# Mutating a minibinder against a Kordiimonas TetR family regulator

Target, a TetR family transcriptional regulator from Kordiimonas: MSRSKRNELLEKALIAFNRGGYYAVGMDRLVKETGISKTSMYKHFKTKEDLIEAVLRLRDEKFRGWLVGRIDSLAQDPVGRLLAMFDALDEWFHTKEFRSCMFIRASSEYPDSNHQVYKVSAEHKRLILNYVTGLAQQAGVEDPILLAKQLLLLKEGAIVTAHMLGPDGVQHTAKEAAKTLIYASLKKAPTPLAESIPQSAPDA

Starting minibinder, 69 residues: SLEEVKERLLRKLIDAEARLWSLMAAIMAEIERELGGERADRLIEAVDREASKIYSLLERMAERVREAR

The two are predicted to dock like this:
């Protein structure tokens, strides 16, 4: 039943890194903010970057699990689910924990594309793209990959805009642009596919 | 510029702290592997006390860099 010390460390470090970034948050600050000893950190993570990677993997799992679940609760049809992504994001924008995208920040602080921290951050974006592509396929649009890429651009733009300028109106603007793109993509599709589409698993 | 120099110096100090983490993880793994029980615990504790001083010194050096004019 109880979680491991490793999982406790990851959850507390996620909060610390979300507030302070990765590069500048050192050992003393991690100990102070998490209450986890240095020896416990060394035991579980051979490098600071191993801890950062594990935190980013935890963040990815939590964010995608929440996003998929919230979208499923907000809409039942594929077009509705594509649009509901922006409603879910708006909820996140209004939380105290919202501090923009942890993955974009990680890639900025570790800009070498071969670095483990960069790689896990890029993988998060690929996993989101896969999920949105699956929804677009279920909607029966002509080019699901293109639509999913366009919607990802809107998602990332919404996050940056909500962070830099405040969330008011951001969800509405992004959702209206998404409607335009989705319906244009549907006009090119020759037939409805909803009843004939095999149930696909979400992305891995 | 002074701000560019400060950034490069702070990066070196932050990199040094990250390498200290890796060194300490390796040292403690060796202690656990080669010793056991109370002997390992005592040595880990002693080495950790010294590592804490090094972390503090790195932070003090970083503060002096930030304060430079």
């Amino acid at each position: 039943m109880s979680r491991s010390k490793r999982n406790e460390l990851l959850e507390k470090a996620l909060i610390a890194f979300n507030r302070g970034g990765y590069y500048a948050v050192g050992m003393d600050r991690l100990v102070k903010e998490t209450g986890i000893s240095k020896t416990s950190m060394y035991k579980h993570f051979k490098t600071k970057e191993d801890l950062i990677e594990a935190v980013l993997r935890l963040r990815d799992e939590k964010f995608r699990g929440w996003l998929v679940g919230r979208i499923d609760s907000l809409a039942q049809d594929p077009v509705g689910r594509l649009l509901a992504m922006f409603d879910a994001l708006d909820e996140w924008f209004h939380t105290k924990e919202f501090r923009s995208c942890m993955f974009i920040r990680a890639s900025s602080e570790y800009p070498d594309s071969n670095h483990q921290v960069y790689k896990v951050s890029a993988e998060h974006k690929r996993l989101i793209l896969n999920y949105v592509t699956g929804l677009a396929q279920q909607a029966g649009v002509e080019d699901p990959i293109l639509l999913a890429k366009q919607l990802l651009l809107l998602k990332e733009g919404a996050i940056v805009t909500a962070h830099m300028l405040g969330p008011d109106g951001v969800q509405h603007t992004a959702k209206e642009a998404a409607k335009t793109l989705i319906y244009a993509s549907l006009k090119k599709a020759p037939t409805p596919l909803a009843e004939s589409i095999p149930q696909s698993a979400p992305d891995a | 510029s002074l701000e560019e120099v400060k950034e490069r110096l702070l990066r070196k100090l932050i990199d040094a702290e990250a390498r200290l983490w890796s060194l300490m993880a390796a040292i403690m793994a060796e202690i656990e592997r080669e010793l056991g029980g109370e002997r390992a615990d005592r040595l880990i504790e002693a080495v950790d006390r010294e590592a804490s001083k090094i972390y503090s010194l790195l932070e003090r050096m970083a503060e002096r860099v930030r304060e430079a004019r």

The site on the target combines helical residues, including Met27, Lys38, Tyr42 and Lys48, with loop residues such as Tyr23, Gly26 and Lys46. The binder faces it with two helices.

Nothing here is measured: the structures are computed, and each effect on binding is a judgment drawn from how a prediction model rates the interface. Every candidate is made from the current lead, the best design so far, and compared with it.

## Arg64 to Ile

What happens when Arg64, on the binder's second helix, becomes isoleucine?

Prediction: The candidate scores about level with the starting design, which remains the lead. Neither side chain makes steady contact with the target, so trading a positive charge for a hydrocarbon here probably has little bearing on the interface.

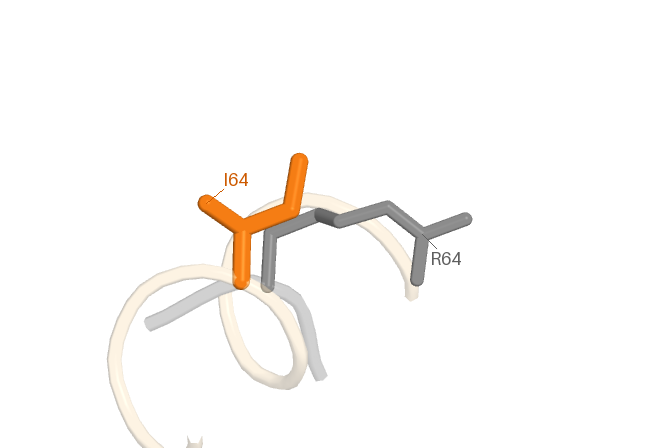
Arg64 to Ile, with the old side chain gray and the new one orange; target residues, blue in these close-ups, are too distant to appear. Throughout, dashed lines are the polar contacts of just the one model drawn; only those that persist from model to model count as bonds in the text.

## Glu17 to Val

How does the binder's first helix respond to valine in place of Glu17?

Prediction: The mutation is predicted to diminish binding sharply. Glu17 rests against the target's Gly26 and hydrogen bonds to the backbone of Met27. Valine's short, nonpolar side chain cannot form that bond and keeps no steady contact, which likely explains the loss. The binder's Asp48 also shifts from the target's Thr39 to Lys38.

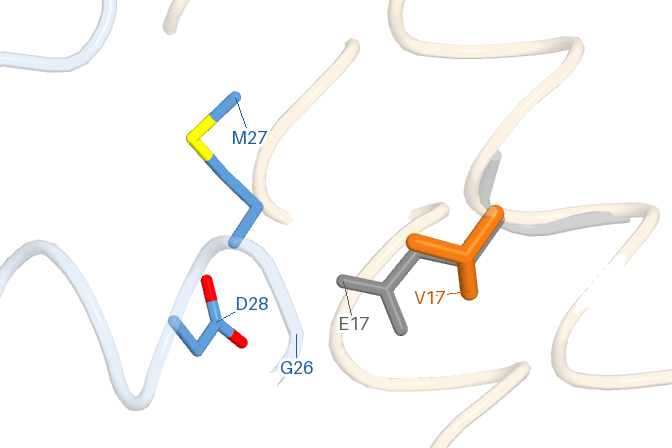
Glu17 to Val, beside the target's Gly26, Met27 and Asp28.

## Arg11 to Met and Ser22 to Trp

What follows from two first-helix mutations together, Arg11 to Met and Ser22 to Trp?

Prediction: This pair scores far below the current lead. Methionine lies against the target's Tyr23, as arginine does. Ser22 only grazes the target's Lys46 and Thr47, whereas tryptophan settles against Thr47, and the binder's Asp48 picks up contact with the target's Lys38. These contacts do not explain the drop, and neither mutation can be singled out.

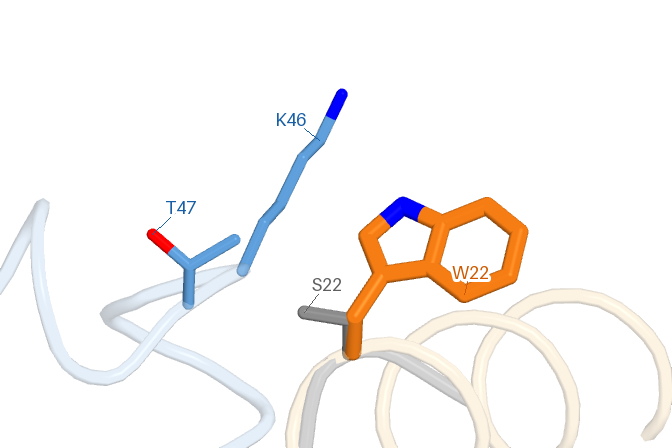
Ser22 to Trp, near the target's Lys46 and Thr47.

## Glu17 to His

How does histidine fare in place of the binder's Glu17?

Prediction: Computed binding falls steeply. Histidine still touches the target's Gly26, but the hydrogen bond to the Met27 backbone disappears. Farther away, the binder's Ser56 gains a hydrogen bond to the target's Asp28, while Met28 and Asp48 of the binder lose the target's Thr39, and its Tyr55 loses the target's Lys38. The ring seems a poor substitute for a carboxylate, which readily accepts a hydrogen bond from a backbone amide.

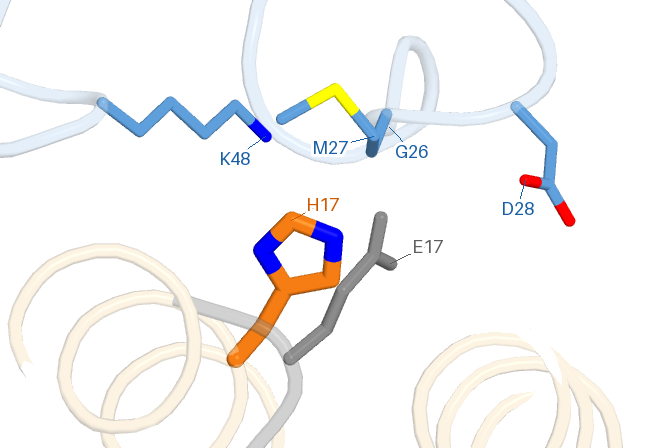
Glu17 to His, with the target's Gly26, Met27, Asp28 and Lys48.

## Ala25 to Val and Tyr55 to Leu

What comes of one mutation on each binder helix, Ala25 to Val and Tyr55 to Leu?

Prediction: The candidate scores below the current lead. Valine keeps alanine's contacts with the target's Tyr42 and Lys46. Leucine keeps tyrosine's contacts with the target's Met27 and Lys38, but has no hydroxyl to hydrogen bond with Tyr42. Either the missing bond or the extra bulk at position 25 could be responsible.

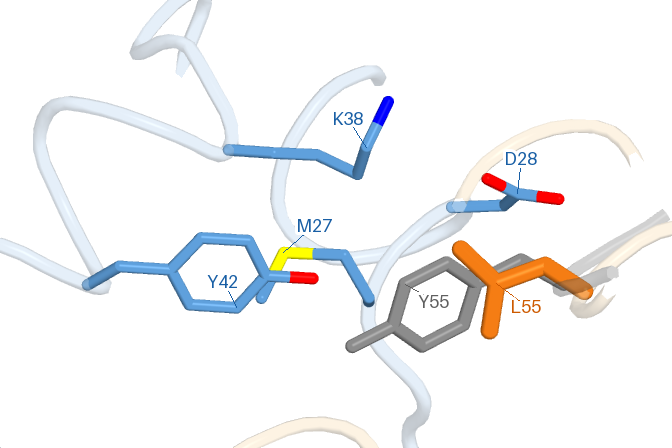
Tyr55 to Leu, among the target's Met27, Asp28, Lys38 and Tyr42.

## Ala18 to Phe

What does an aromatic ring do in place of Ala18, on the binder's first helix?

Prediction: It is predicted to diminish binding greatly. Alanine just brushes the target's Glu49, while phenylalanine reaches Lys48, Glu49 and Tyr110. Meanwhile, the binder's Asp48 loses contact with the target's Thr39. A large nonpolar ring may sit poorly beside charged side chains, or may nudge the binder out of position. More contact need not make a better interface.

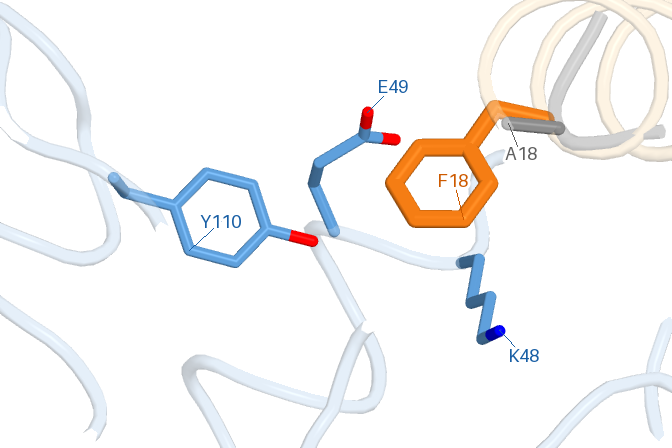
Ala18 to Phe, with the target's Lys48, Glu49 and Tyr110.

## Ala25 to Ile

What if the binder's Ala25 alone changes, this time to isoleucine?

Prediction: The design scores far below the current lead, and the model cannot place it on the target with confidence. Alanine fits against the target's Tyr42 and Lys46, in a space that may be too tight for a larger, branched side chain. Without a reliable structure, crowding remains an inference.

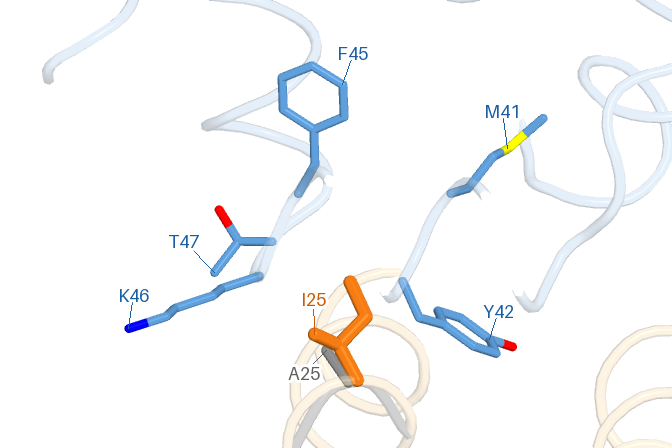
Ala25 to Ile, overlaid on the earlier design's pose, with the target's Met41, Tyr42, Phe45, Lys46 and Thr47.

## Ala25 to Ser and Glu59 to Asn

How does the binder fare with Ala25 to Ser on its first helix and Glu59 to Asn on its second?

Prediction: Together they are predicted to boost binding, and this candidate becomes the lead. Serine stays small, retains the contacts with the target's Tyr42 and Lys46, and adds a hydrogen bond to the Tyr42 backbone. Glu59 has no steady partner, but asparagine hydrogen bonds to the target's Asp28. A neutral amide can donate a hydrogen bond to a carboxylate that glutamate would tend to repel. Both mutations plausibly help, though their shares are unknown.

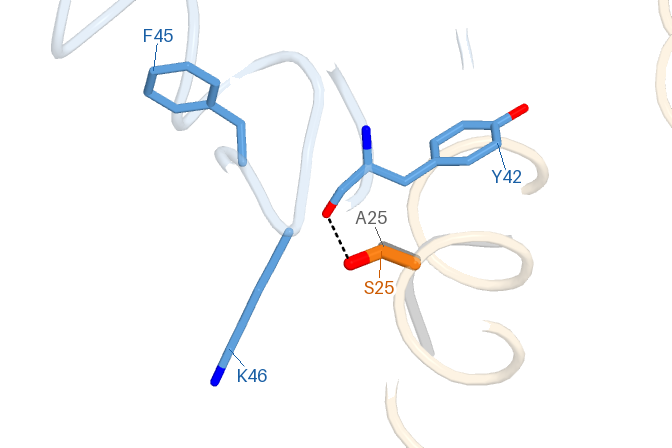
Ala25 to Ser, beside the target's Tyr42, Phe45 and Lys46.

## Glu17 to Arg and Ser25 to Leu

What is the effect of combining Glu17 to Arg with Ser25 to Leu on the binder?

Prediction: The result scores well below the new lead by a large margin, with no dependable bound arrangement. The mutations remove the side chains that hydrogen bond to the target's backbone at Met27 and Tyr42. Arginine reverses the charge at one position and leucine adds bulk at the other, so either could be disruptive.

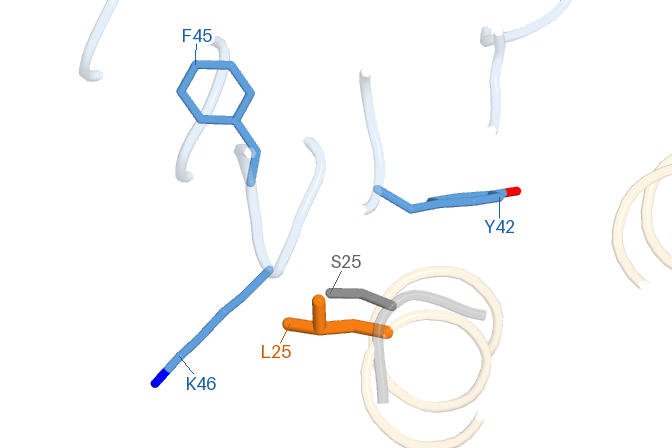
Ser25 to Leu, near the target's Tyr42, Phe45 and Lys46.

## Ile14 to Tyr and Ile27 to Leu

Where do Ile14 to Tyr and Ile27 to Leu, both on the first helix, take the binder?

Prediction: This candidate scores above the current lead and replaces it, carrying both mutations forward. Like isoleucine, Tyr14 lies against the target's Tyr23 and Ala24, and its broad ring may cover them better. The binder's position 27 has no steady target contact before or after, although leucine generally favors helices more than isoleucine does.

Elsewhere, the binder's Ala18 gains contact with the target's Lys48, while its Arg11 and Asp15 lose hydrogen bonds to the target's Tyr23. The gain cannot be assigned to one mutation.

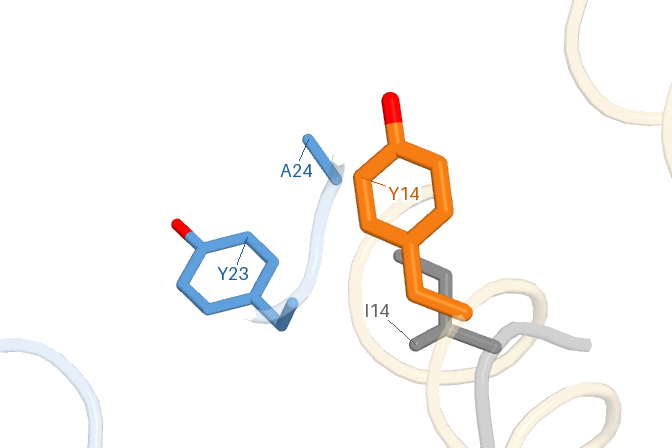
Ile14 to Tyr, with the target's Tyr23 and Ala24.

## Tyr14 to Arg

What happens if the binder's new Tyr14 becomes arginine?

Prediction: The swap is expected to diminish binding, so tyrosine stays. Arginine keeps the contacts with the target's Tyr23 and Ala24 and even adds a hydrogen bond to the Tyr23 backbone. This suggests that the patch suits a rigid aromatic surface better than a flexible, charged chain, extra bond notwithstanding.

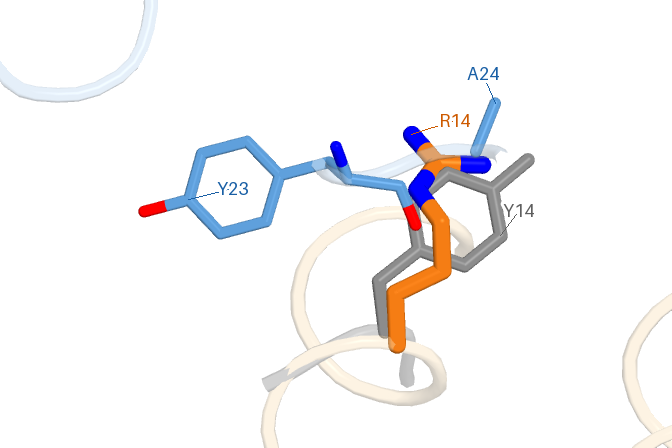
Tyr14 to Arg, with the target's Tyr23 and Ala24.

## Glu7 to Phe and Trp21 to Asn

How does the first helix respond to Glu7 to Phe paired with Trp21 to Asn?

Prediction: The pair scores far below the current lead, and its position on the target becomes uncertain. In the lead, the binder's Glu7 hydrogen bonds to the target's Tyr23. Trp21 nestles among the target's Met27, Leu30, Met41, Tyr42, Thr47, Lys48 and Leu51, and hydrogen bonds to the Phe45 backbone. Small, polar asparagine could hardly fill that largely nonpolar pocket. It is the likelier cause, though neither mutation is tested alone.

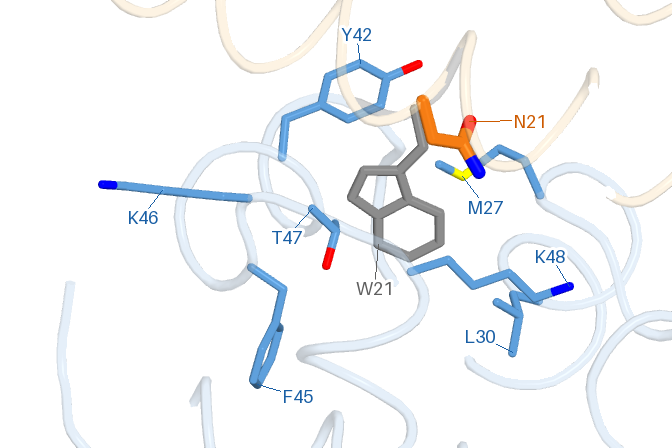
Trp21 to Asn, overlaid on the earlier design's pose, with target residues including Met27, Leu30, Tyr42 and Phe45.

## Glu17 to Asp

What does aspartate do in place of the binder's Glu17?

Prediction: It is predicted to boost binding, making this candidate the lead. Aspartate preserves both the contact with the target's Gly26 and the hydrogen bond to the Met27 backbone, so the contacts alone do not explain the gain. Its shorter chain may hold the same carboxylate in place with less loss of flexibility. Valine, histidine and arginine all lack that group.

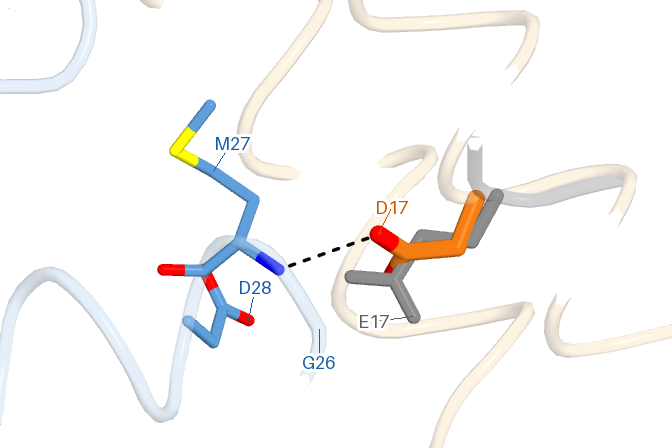
Glu17 to Asp, beside the target's Gly26, Met27 and Asp28.

## Asp48 to Leu and Ser52 to Tyr

What follows when the binder's second helix takes Asp48 to Leu and Ser52 to Tyr?

Prediction: Modelled binding drops far below that of the current lead. Asp48 forms a salt bridge with the target's Lys38 and touches Thr39, while Ser52 hydrogen bonds to the same lysine. After the mutations, leucine leans on the target's Tyr42 and tyrosine simply rests against Lys38. Depriving the lysine of these polar partners is a plausible cause, but the two effects cannot be separated.

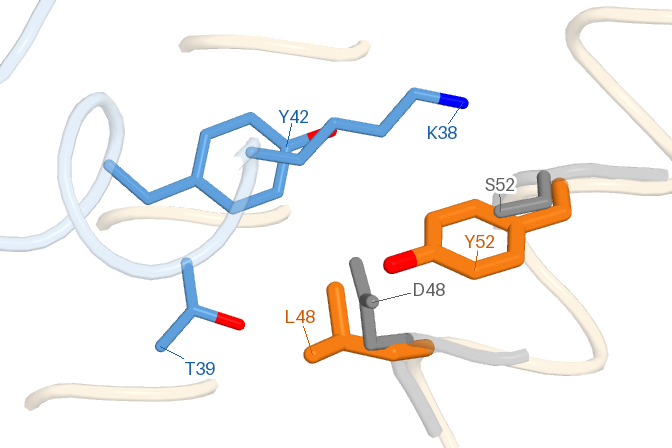
Asp48 to Leu and Ser52 to Tyr, with the target's Lys38, Thr39 and Tyr42.

## Arg11 to Ala

What happens when the binder's Arg11 is trimmed to alanine?

Prediction: The score is essentially unchanged, and the lead keeps arginine. Alanine still touches the target's Tyr23 but gives up a hydrogen bond to the Glu109 backbone, while the binder's Met28 gains contact with the target's Lys43. The arginine's bond appears dispensable, or its loss is offset.

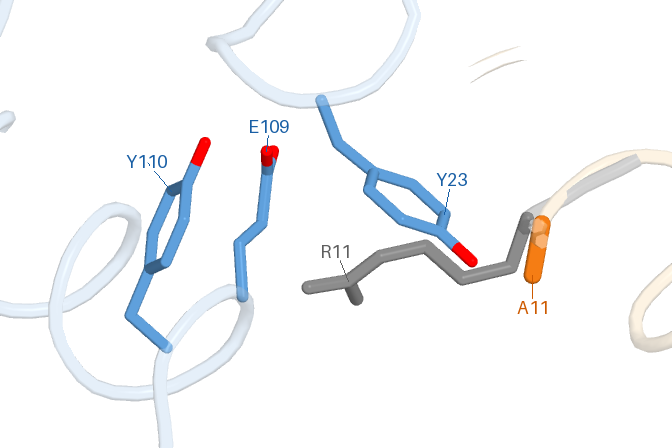
Arg11 to Ala, with the target's Tyr23, Glu109 and Tyr110.

## The final design

The best design overall is the Glu17 to Asp candidate, which also carries Ile14 to Tyr, Ala25 to Ser, Ile27 to Leu and Glu59 to Asn. It scores far above the starting binder, and its interface is predicted with confidence.

Final sequence: SLEEVKERLLRKLYDADARLWSLMSALMAEIERELGGERADRLIEAVDREASKIYSLLNRMAERVREAR

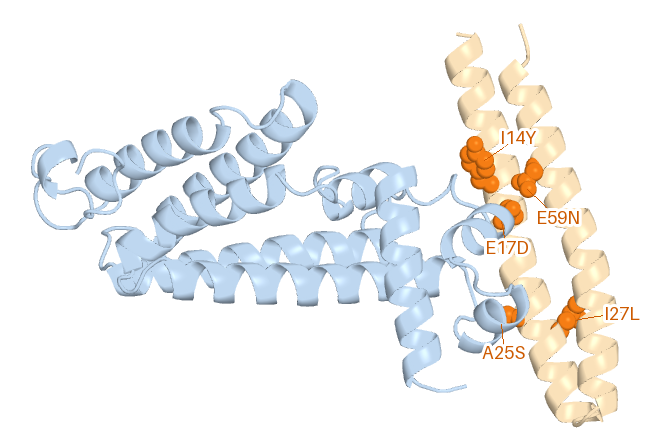
The final complex, with the target pale blue, the binder pale orange and side chains that differ from the start as orange spheres.

## What this target wants from a binder

On the first helix, the predictions favor keeping Trp21 in the pocket around the target's Met27, Leu30 and Leu51, with the binder's Met24 and Met28 against the target's Tyr42. They favor a carboxylate at position 17, preferably aspartate, for the target's Met27 backbone, and tyrosine at 14 over the target's Tyr23 and Ala24. Small residues suit positions 18 and 25, with serine at 25 able to bond to the target's backbone.

On the second helix, they favor polar partners: Asp48 and Ser52 for the target's Lys38, Tyr55 for its Tyr42, and Asn59 for its Asp28. This evidence comes from paired mutations, so each individual role is less certain.

The predictions argue against bulk at binder positions 18 and 25, losing the acid at 17, arginine at 14, and probably shrinking Trp21 or removing the lysine's polar partners. Positions 11 and 64 appear more forgiving.